# Editing an antibody Fv against a DUF551 domain-containing protein

The starting design is an antibody Fv that sits against loops and a C-terminal helix of its target, a DUF551 domain-containing protein. All structures and outcomes here are computed predictions, so real binding may differ.

Target: MSQWIKYSEQKPEKEGVYLWRMDSKTVDGEKVIARKRMRTRGAGHQSVLSPEFDYWDGYKLHVPEGLEWMEDDKTKPEIDFTGCDDISKCPFCQKTPLLHAYSPFVLPSPRGLNTFNLKCCAWNGSPTYNDPRELIKRWNNAVSK

Starting design: VH: QVQLQESGPGLVKPSETLSLTCTVSGFSGFPNVIHWVRQAPGKGLEWLGVILGKELTNYNTPFTSRLTISVDTSKNQFSLKLSSVTAADTAVYYCARANGNIIEHWGQGTLVTVSS VL: EIVLTQSPDFQSVTPKEKVTITCRASQSVGSNLHWYQQKPDQSPKLLIKHASTLVSGIPSRFSGSGSGTDFTLTINSLEAEDAATYYCQQSYDHPWTFGQGTKLEIK

A model of the two together, with the target as the first chain:
Amino acid sequence: MSQWIKYSEQKPEKEGVYLWRMDSKTVDGEKVIARKRMRTRGAGHQSVLSPEFDYWDGYKLHVPEGLEWMEDDKTKPEIDFTGCDDISKCPFCQKTPLLHAYSPFVLPSPRGLNTFNLKCCAWNGSPTYNDPRELIKRWNNAVSK
Amino acid sequence: QVQLQESGPGLVKPSETLSLTCTVSGFSGFPNVIHWVRQAPGKGLEWLGVILGKELTNYNTPFTSRLTISVDTSKNQFSLKLSSVTAADTAVYYCARANGNIIEHWGQGTLVTVSS
Amino acid sequence: EIVLTQSPDFQSVTPKEKVTITCRASQSVGSNLHWYQQKPDQSPKLLIKHASTLVSGIPSRFSGSGSGTDFTLTINSLEAEDAATYYCQQSYDHPWTFGQGTKLEIK
């Protein structure tokens, strides 16, 4: 029922938190979603209402191409975590690793997809997986007998 | 006490695949955390990637399309394959075993020369 | 990627003198910074782990300090056997990275 609005056609008129969406740069038809603030910032000699993930190059404000937004629907998830509950305990510390998600809405260089990492005492790598279920499957297999 | 030994061909032709084996002995527990690091002649150390246990891997960015790290758990034997090699891949290659995030044991290293 | 920059690249040192080698990280690594010694034709040898913890069997003339972005390896009263190349290495995030190395020679 809620509709995504193209930022190029219409922008939020008030400060606040909105849902934002952009196309993945790596997978056809995939969208990435985040909750981010629309706030007033300086841009040269002016005050401008802009997303917090904008980039000011000294002359122009930039946002990701094809950016969409909607009013914040607090029931709408940013990331689908279905099937992410069965994480095997670390064999070194006996604790369940922490699943970390990294949004593509990072300044100044937005990413194409969410990335994910598991962190524990024995594994503190870079976020290199785009599907948390694949990461969990590989972890569970790696630590199984 | 854990010991690591690299083995493989010392000479590889350009465009072919460099293939190395690391044998871990003195087994102290599962899972193994095995890193691969290389050092070009007269140069510094370069981290290539890691394997945890059976198959959880991470590779340094320049190598993601060419590098495969794997393990044969029945032999406690780790493999590195680097495809499409050039002279820039000439280096001493090390395997190393970590305890958590500390490398505790290094193999002796093996020189691989990429030449026609 | 976290870049580690060592200083100096090279130093010629008289025995019994104090040597200081620095390592600066491009972002904080906390205490996840380690020091290695490498002699010609040998594998790296771990000296200091977690910035300041001396590894068992390493002479007490070696010490490490620092946290975050600025780290120091100190060799008090250098001995002839300490002629080697020294590397800092971070294990905070993948890819793990090494400093470019510091070569020490004995005068």

HC and LC mark the binder's heavy and light chains, each numbered sequentially rather than by an antibody scheme.

In CDR-H2, HC V50, L52, L56 and N58 surround target W123, while HC K54 and E55 hydrogen-bond to the target's C-terminal end. In CDR-H1, HC P31 and V33 meet target F92, and HC F30 rests against target V143 and S144. CDR-L3 reaches target W123 through G125.

## Design 1: HC L52->V + LC D93->K

The HC L52->V + LC D93->K variant is predicted to lose much of its affinity. HC L52 lies against target W123 and W139, which a shorter valine may struggle to reach. The LC edit also reverses a charge near target N124. The variant cannot be placed reliably, so either could be responsible.

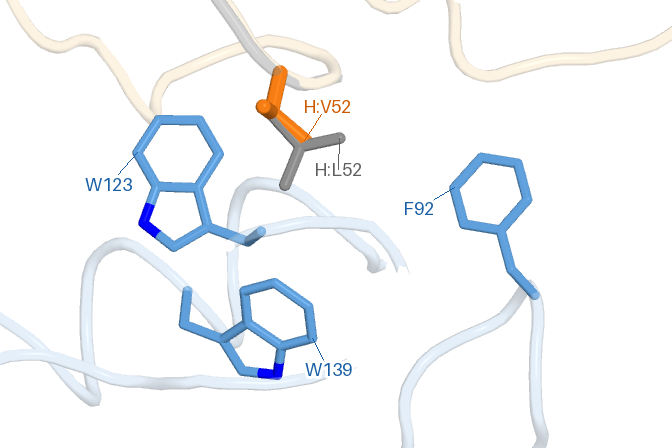
HC L52->V overlaid on the earlier pose near target F92, W123 and W139, with the old side chain gray, the new one orange and target residues blue. The close-ups each come from a single predicted structure, whose polar contacts are dashed; the description keeps to bonds found in a majority of the models.

## Design 2: HC G100->H + HC N101->R

HC G100->H + HC N101->R appears to impair predicted binding. Both original CDR-H3 residues only graze the target around C121. Enlarging them together gives no dependable pose, leaving the cause unclear.

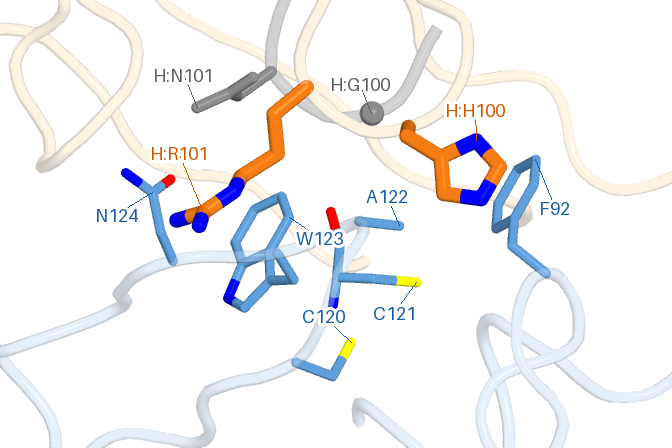
HC G100->H + HC N101->R beside target F92 and C120 through N124.

## Design 3: HC F30->Y + HC G53->E

HC F30->Y + HC G53->E is expected to yield a looser binder. One edit adds a hydroxyl to the ring against target V143, and the other puts an acid near target A142. Either might be costly to bury, though the new arrangement is uncertain.

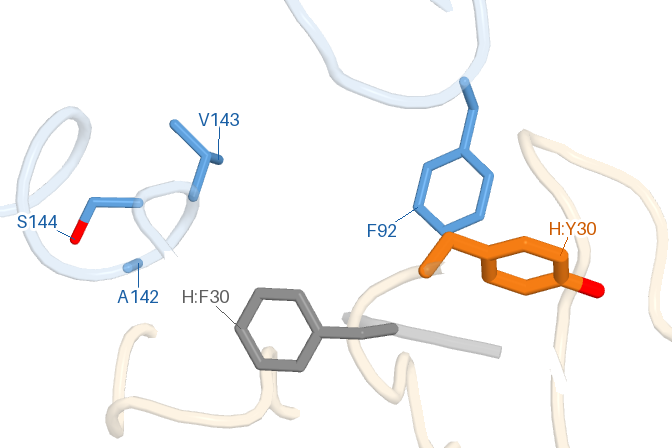
HC F30->Y with target F92, A142, V143 and S144.

## Design 4: HC K54->S + HC E55->Q

Compared with the working design, still the start, HC K54->S + HC E55->Q produces looser computed binding. HC K54 hydrogen-bonds to target A142, S144 and K145, and HC E55 to target N141. Serine may lack the necessary reach, but there is no trustworthy pose to confirm that.

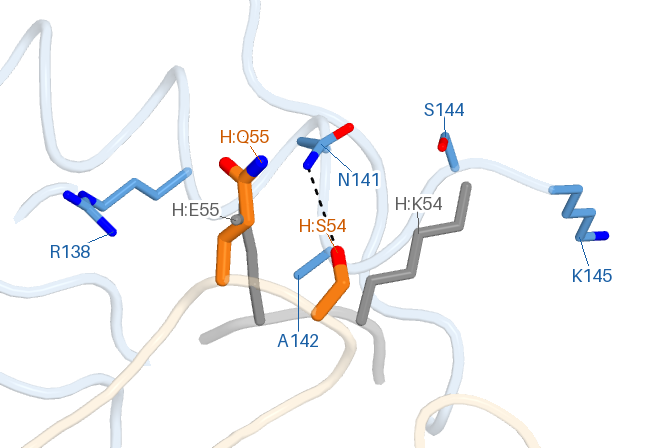
HC K54->S + HC E55->Q near target R138, N141, A142, S144 and K145.

## Design 5: HC L52->P + LC Y92->G

HC L52->P + LC Y92->G is predicted to make the binder far inferior to the working design. Proline replaces the leucine against target W123 and W139, and glycine may loosen the LC backbone that bonds to target N124. Loop distortion is plausible, although the placement is unresolved.

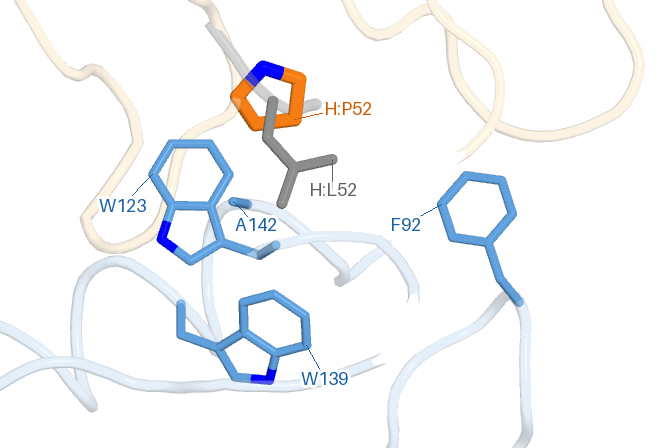
HC L52->P overlaid on the earlier pose, with target F92, W123, W139 and A142.

## Design 6: HC G100->I + HC N101->P

With HC G100->I + HC N101->P, modelled binding goes down. Branched isoleucine followed by proline could restrict the loop where it skims target C121 and A122, but no reliable structure shows this.

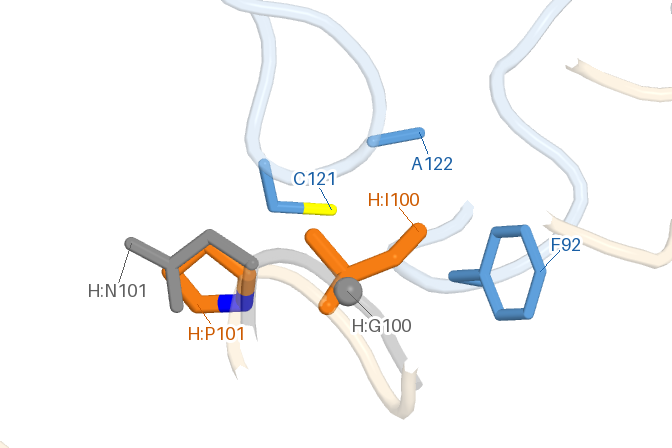
HC G100->I + HC N101->P beside target F92, C121 and A122.

## Design 7: HC K54->L + HC N58->Q

The HC K54->L + HC N58->Q variant loses predicted affinity. Leucine offers no side-chain hydrogen bonds to the target's tail, and glutamine lengthens a residue already against target W123. With the pose uncertain, both remain suspects.

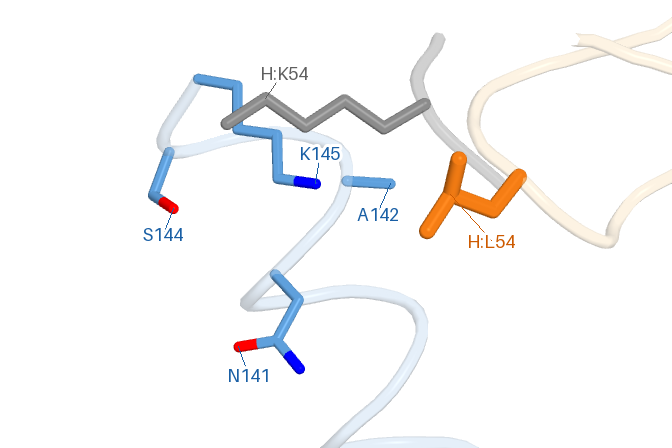
HC K54->L near target N141, A142, S144 and K145.

## Design 8: HC K54->W + LC H94->Y

HC K54->W + LC H94->Y appears to impair computed binding severely. Bulkier rings replace the lysine at the target's tail and the histidine against target W123 and G125. Crowding is a reasonable guess, as no convincing pose emerges.

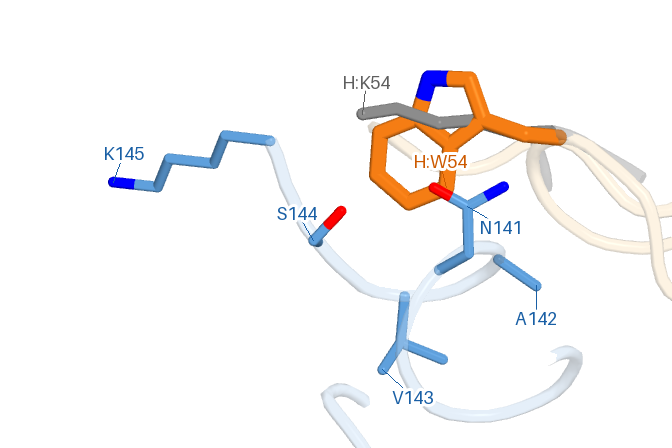
HC K54->W overlaid on the earlier pose, with target N141 through K145.

## Design 9: HC V33->L + LC Y92->N

HC V33->L + LC Y92->N yields a binder predicted to be tighter. HC L33 keeps valine's contact with target F92 and also reaches A122, suggesting better hydrophobic filling. LC N92 retains the backbone hydrogen bond to target N124, which needs no aromatic ring. Nearby, HC L52 gains contact with target F92 and V143, and LC H94 with target N124. Neither edit can be credited alone, and both enter the working design.

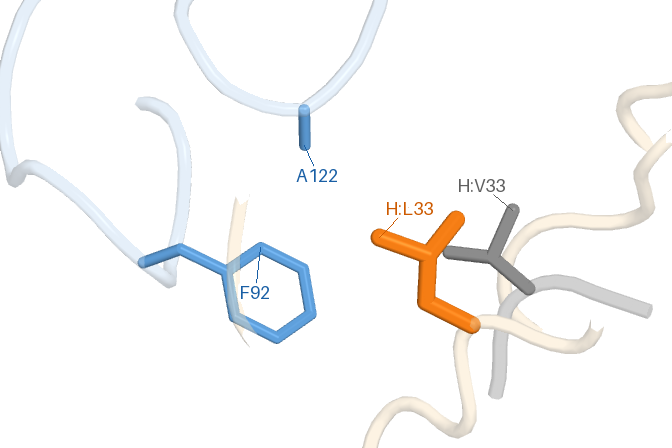
HC V33->L with target F92 and A122.

## Design 10: HC F30->E + HC V50->N

Against the new working design, HC F30->E + HC V50->N produces looser modelled binding. HC F30 lies along target V143 through K145, whereas glutamate merely brushes K145. HC N50 largely gives up target W123, and HC K54 loses its hydrogen bonds to target A142 and S144. These polar replacements seem poorly suited to covering nonpolar surface.

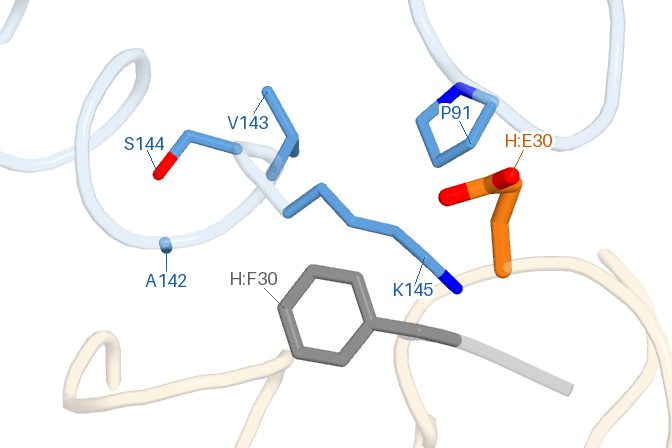
HC F30->E near target P91 and A142 through K145.

## Design 11: HC L33->D + HC K54->R

HC L33->D + HC K54->R is expected to leave the binder far inferior. Aspartate puts a charge where leucine meets target F92 and A122, probably a costly burial. Arginine keeps lysine's charge but changes its shape, and without a credible pose its share is unknown.

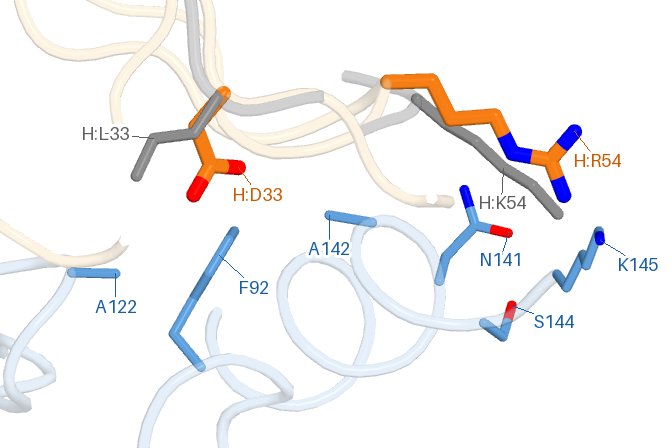
HC L33->D + HC K54->R overlaid on the earlier pose, with target F92, A122, N141, A142 and S144.

## Design 12: HC E55->G + HC G100->M

With HC E55->G + HC G100->M, predicted binding goes up. Methionine settles against target F92, C93 and C121, a hydrophobic patch that glycine hardly reaches. HC E55 is only marginally engaged in the working design, so losing its contact may cost little. HC L33 also gains target W123, while HC K54 shifts its packing from target N141 to A142. Both edits are carried forward.

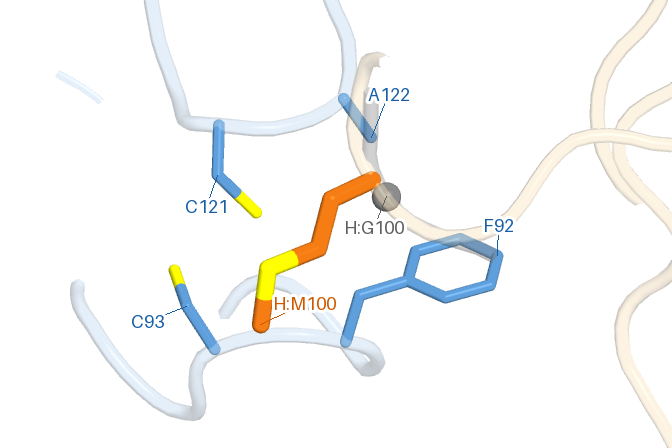
HC G100->M with target F92, C93, C121 and A122.

## Design 13: HC V50->Y + HC K54->L

The HC V50->Y + HC K54->L variant suffers a large loss of computed affinity. The binder sits differently: HC Y50 meets target P127 and Y129 instead of W123, and HC L54 leaves the tail for target P91 and F92. Tyrosine may be too large for valine's space, while leucine may weaken the polar anchor.

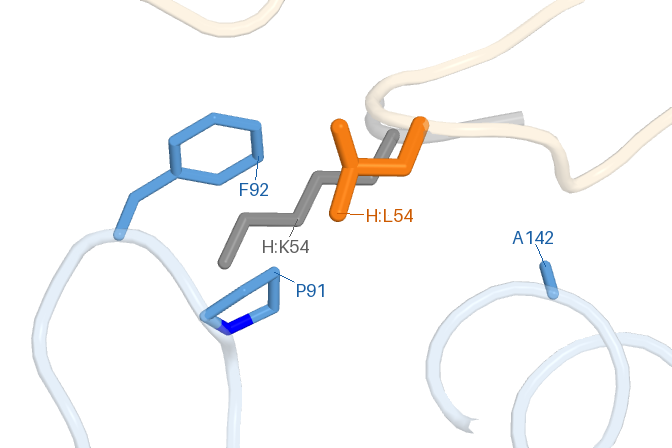
HC K54->L, with the earlier binder overlaid on the new pose, near target P91, F92 and A142.

## Design 14: HC V50->M + HC N101->L

HC V50->M + HC N101->L appears to weaken modelled binding. HC M50 still meets target W123, and HC L101 keeps the backbone bond to target C121 while adding packing there and at A122. Those contacts do not explain the drop. It may arise nearby, where LC D93 loses its hydrogen bond to target N124 and LC H94 comes away from target W123.

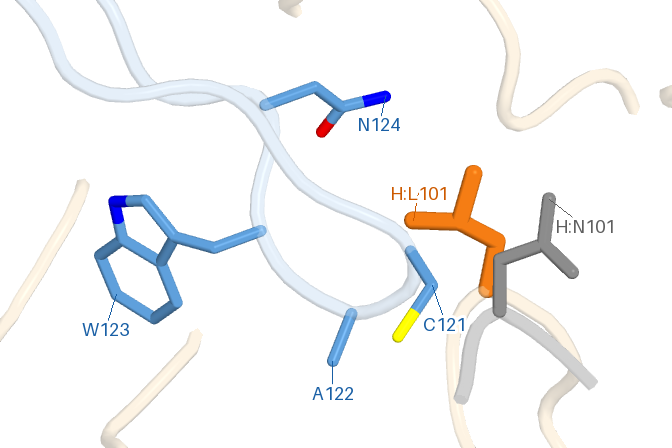
HC N101->L beside target C121 through N124.

## Design 15: HC N58->D + HC M100->R

HC N58->D + HC M100->R is predicted to yield a tighter binder. HC D58 keeps asparagine's contacts and adds a hydrogen bond to the backbone of target S126, a natural role for a carboxylate. HC R100 covers the same patch as methionine and also bonds to the backbone of target F92, so a long stem with a polar tip seems to suit this site. These gains apparently outweigh losses such as HC L33's contact with target A122. Both edits join the working design.

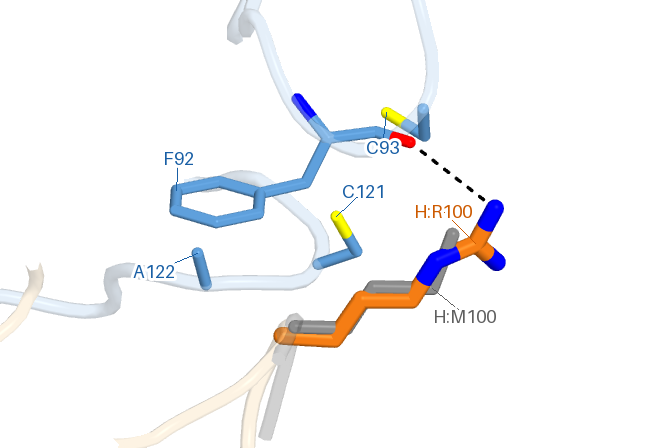
HC M100->R with target F92, C93, C121 and A122.

## Design 16: HC V50->W + HC N99->E

Compared with the working design, HC V50->W + HC N99->E produces much looser predicted binding. Tryptophan reaches target P127 as well as W123, and glutamate engages target F92 more fully. However, HC D58 loses target W123 and its hydrogen bonds to target S126, suggesting that the large ring displaces a useful neighbour.

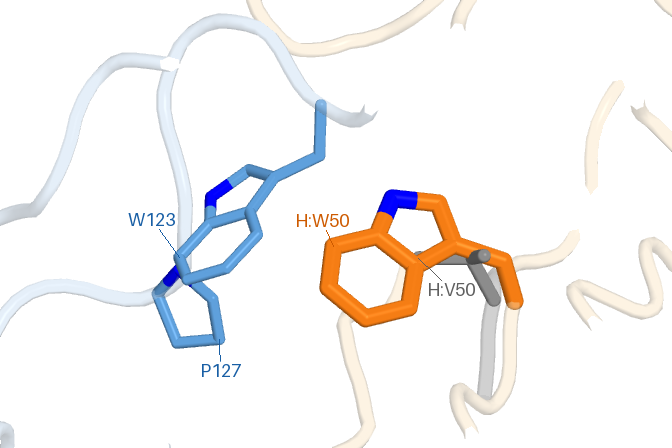
HC V50->W with target W123 and P127.

## What the predictions favor

Design 15 is the best overall, with far better predicted binding than the start. It carries HC V33->L + HC E55->G + HC N58->D + HC G100->R + LC Y92->N.

Final design: VH: QVQLQESGPGLVKPSETLSLTCTVSGFSGFPNLIHWVRQAPGKGLEWLGVILGKGLTDYNTPFTSRLTISVDTSKNQFSLKLSSVTAADTAVYYCARANRNIIEHWGQGTLVTVSS VL: EIVLTQSPDFQSVTPKEKVTITCRASQSVGSNLHWYQQKPDQSPKLLIKHASTLVSGIPSRFSGSGSGTDFTLTINSLEAEDAATYYCQQSNDHPWTFGQGTKLEIK

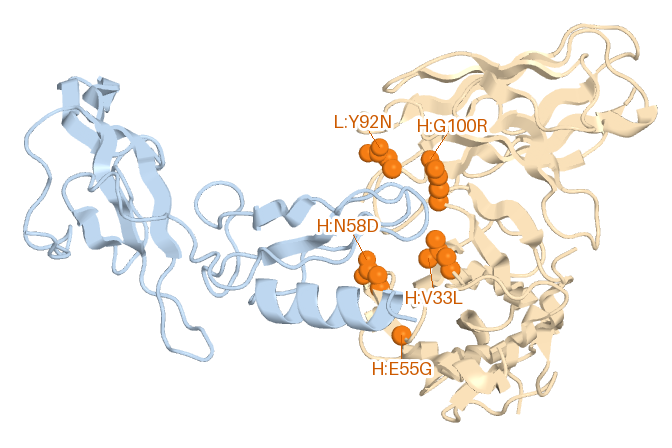
The whole final complex, with the target pale blue, the binder pale orange and side chains that differ from the start as orange spheres.

Because the edits come in pairs, preferences at single positions are inferences. The predictions favor a moderately sized hydrophobic cradle for target W123, made of HC L33, V50, L52 and L56, with HC F30 covering target V143 and HC P31 against target P91 and F92. The patch at target F92, C93 and C121 suits a long, flexible side chain at HC 100, with arginine adding a hydrogen bond.

Around that core, they favor polar anchors: HC D58 at target S126, HC K54 at target A142 and S144, the HC N101 backbone at target C121, and LC N92, D93 and H94 at target N124. They argue against acids at HC 30 or 33, bulkier or polar residues at HC 50, and replacing HC L52, K54 or N101.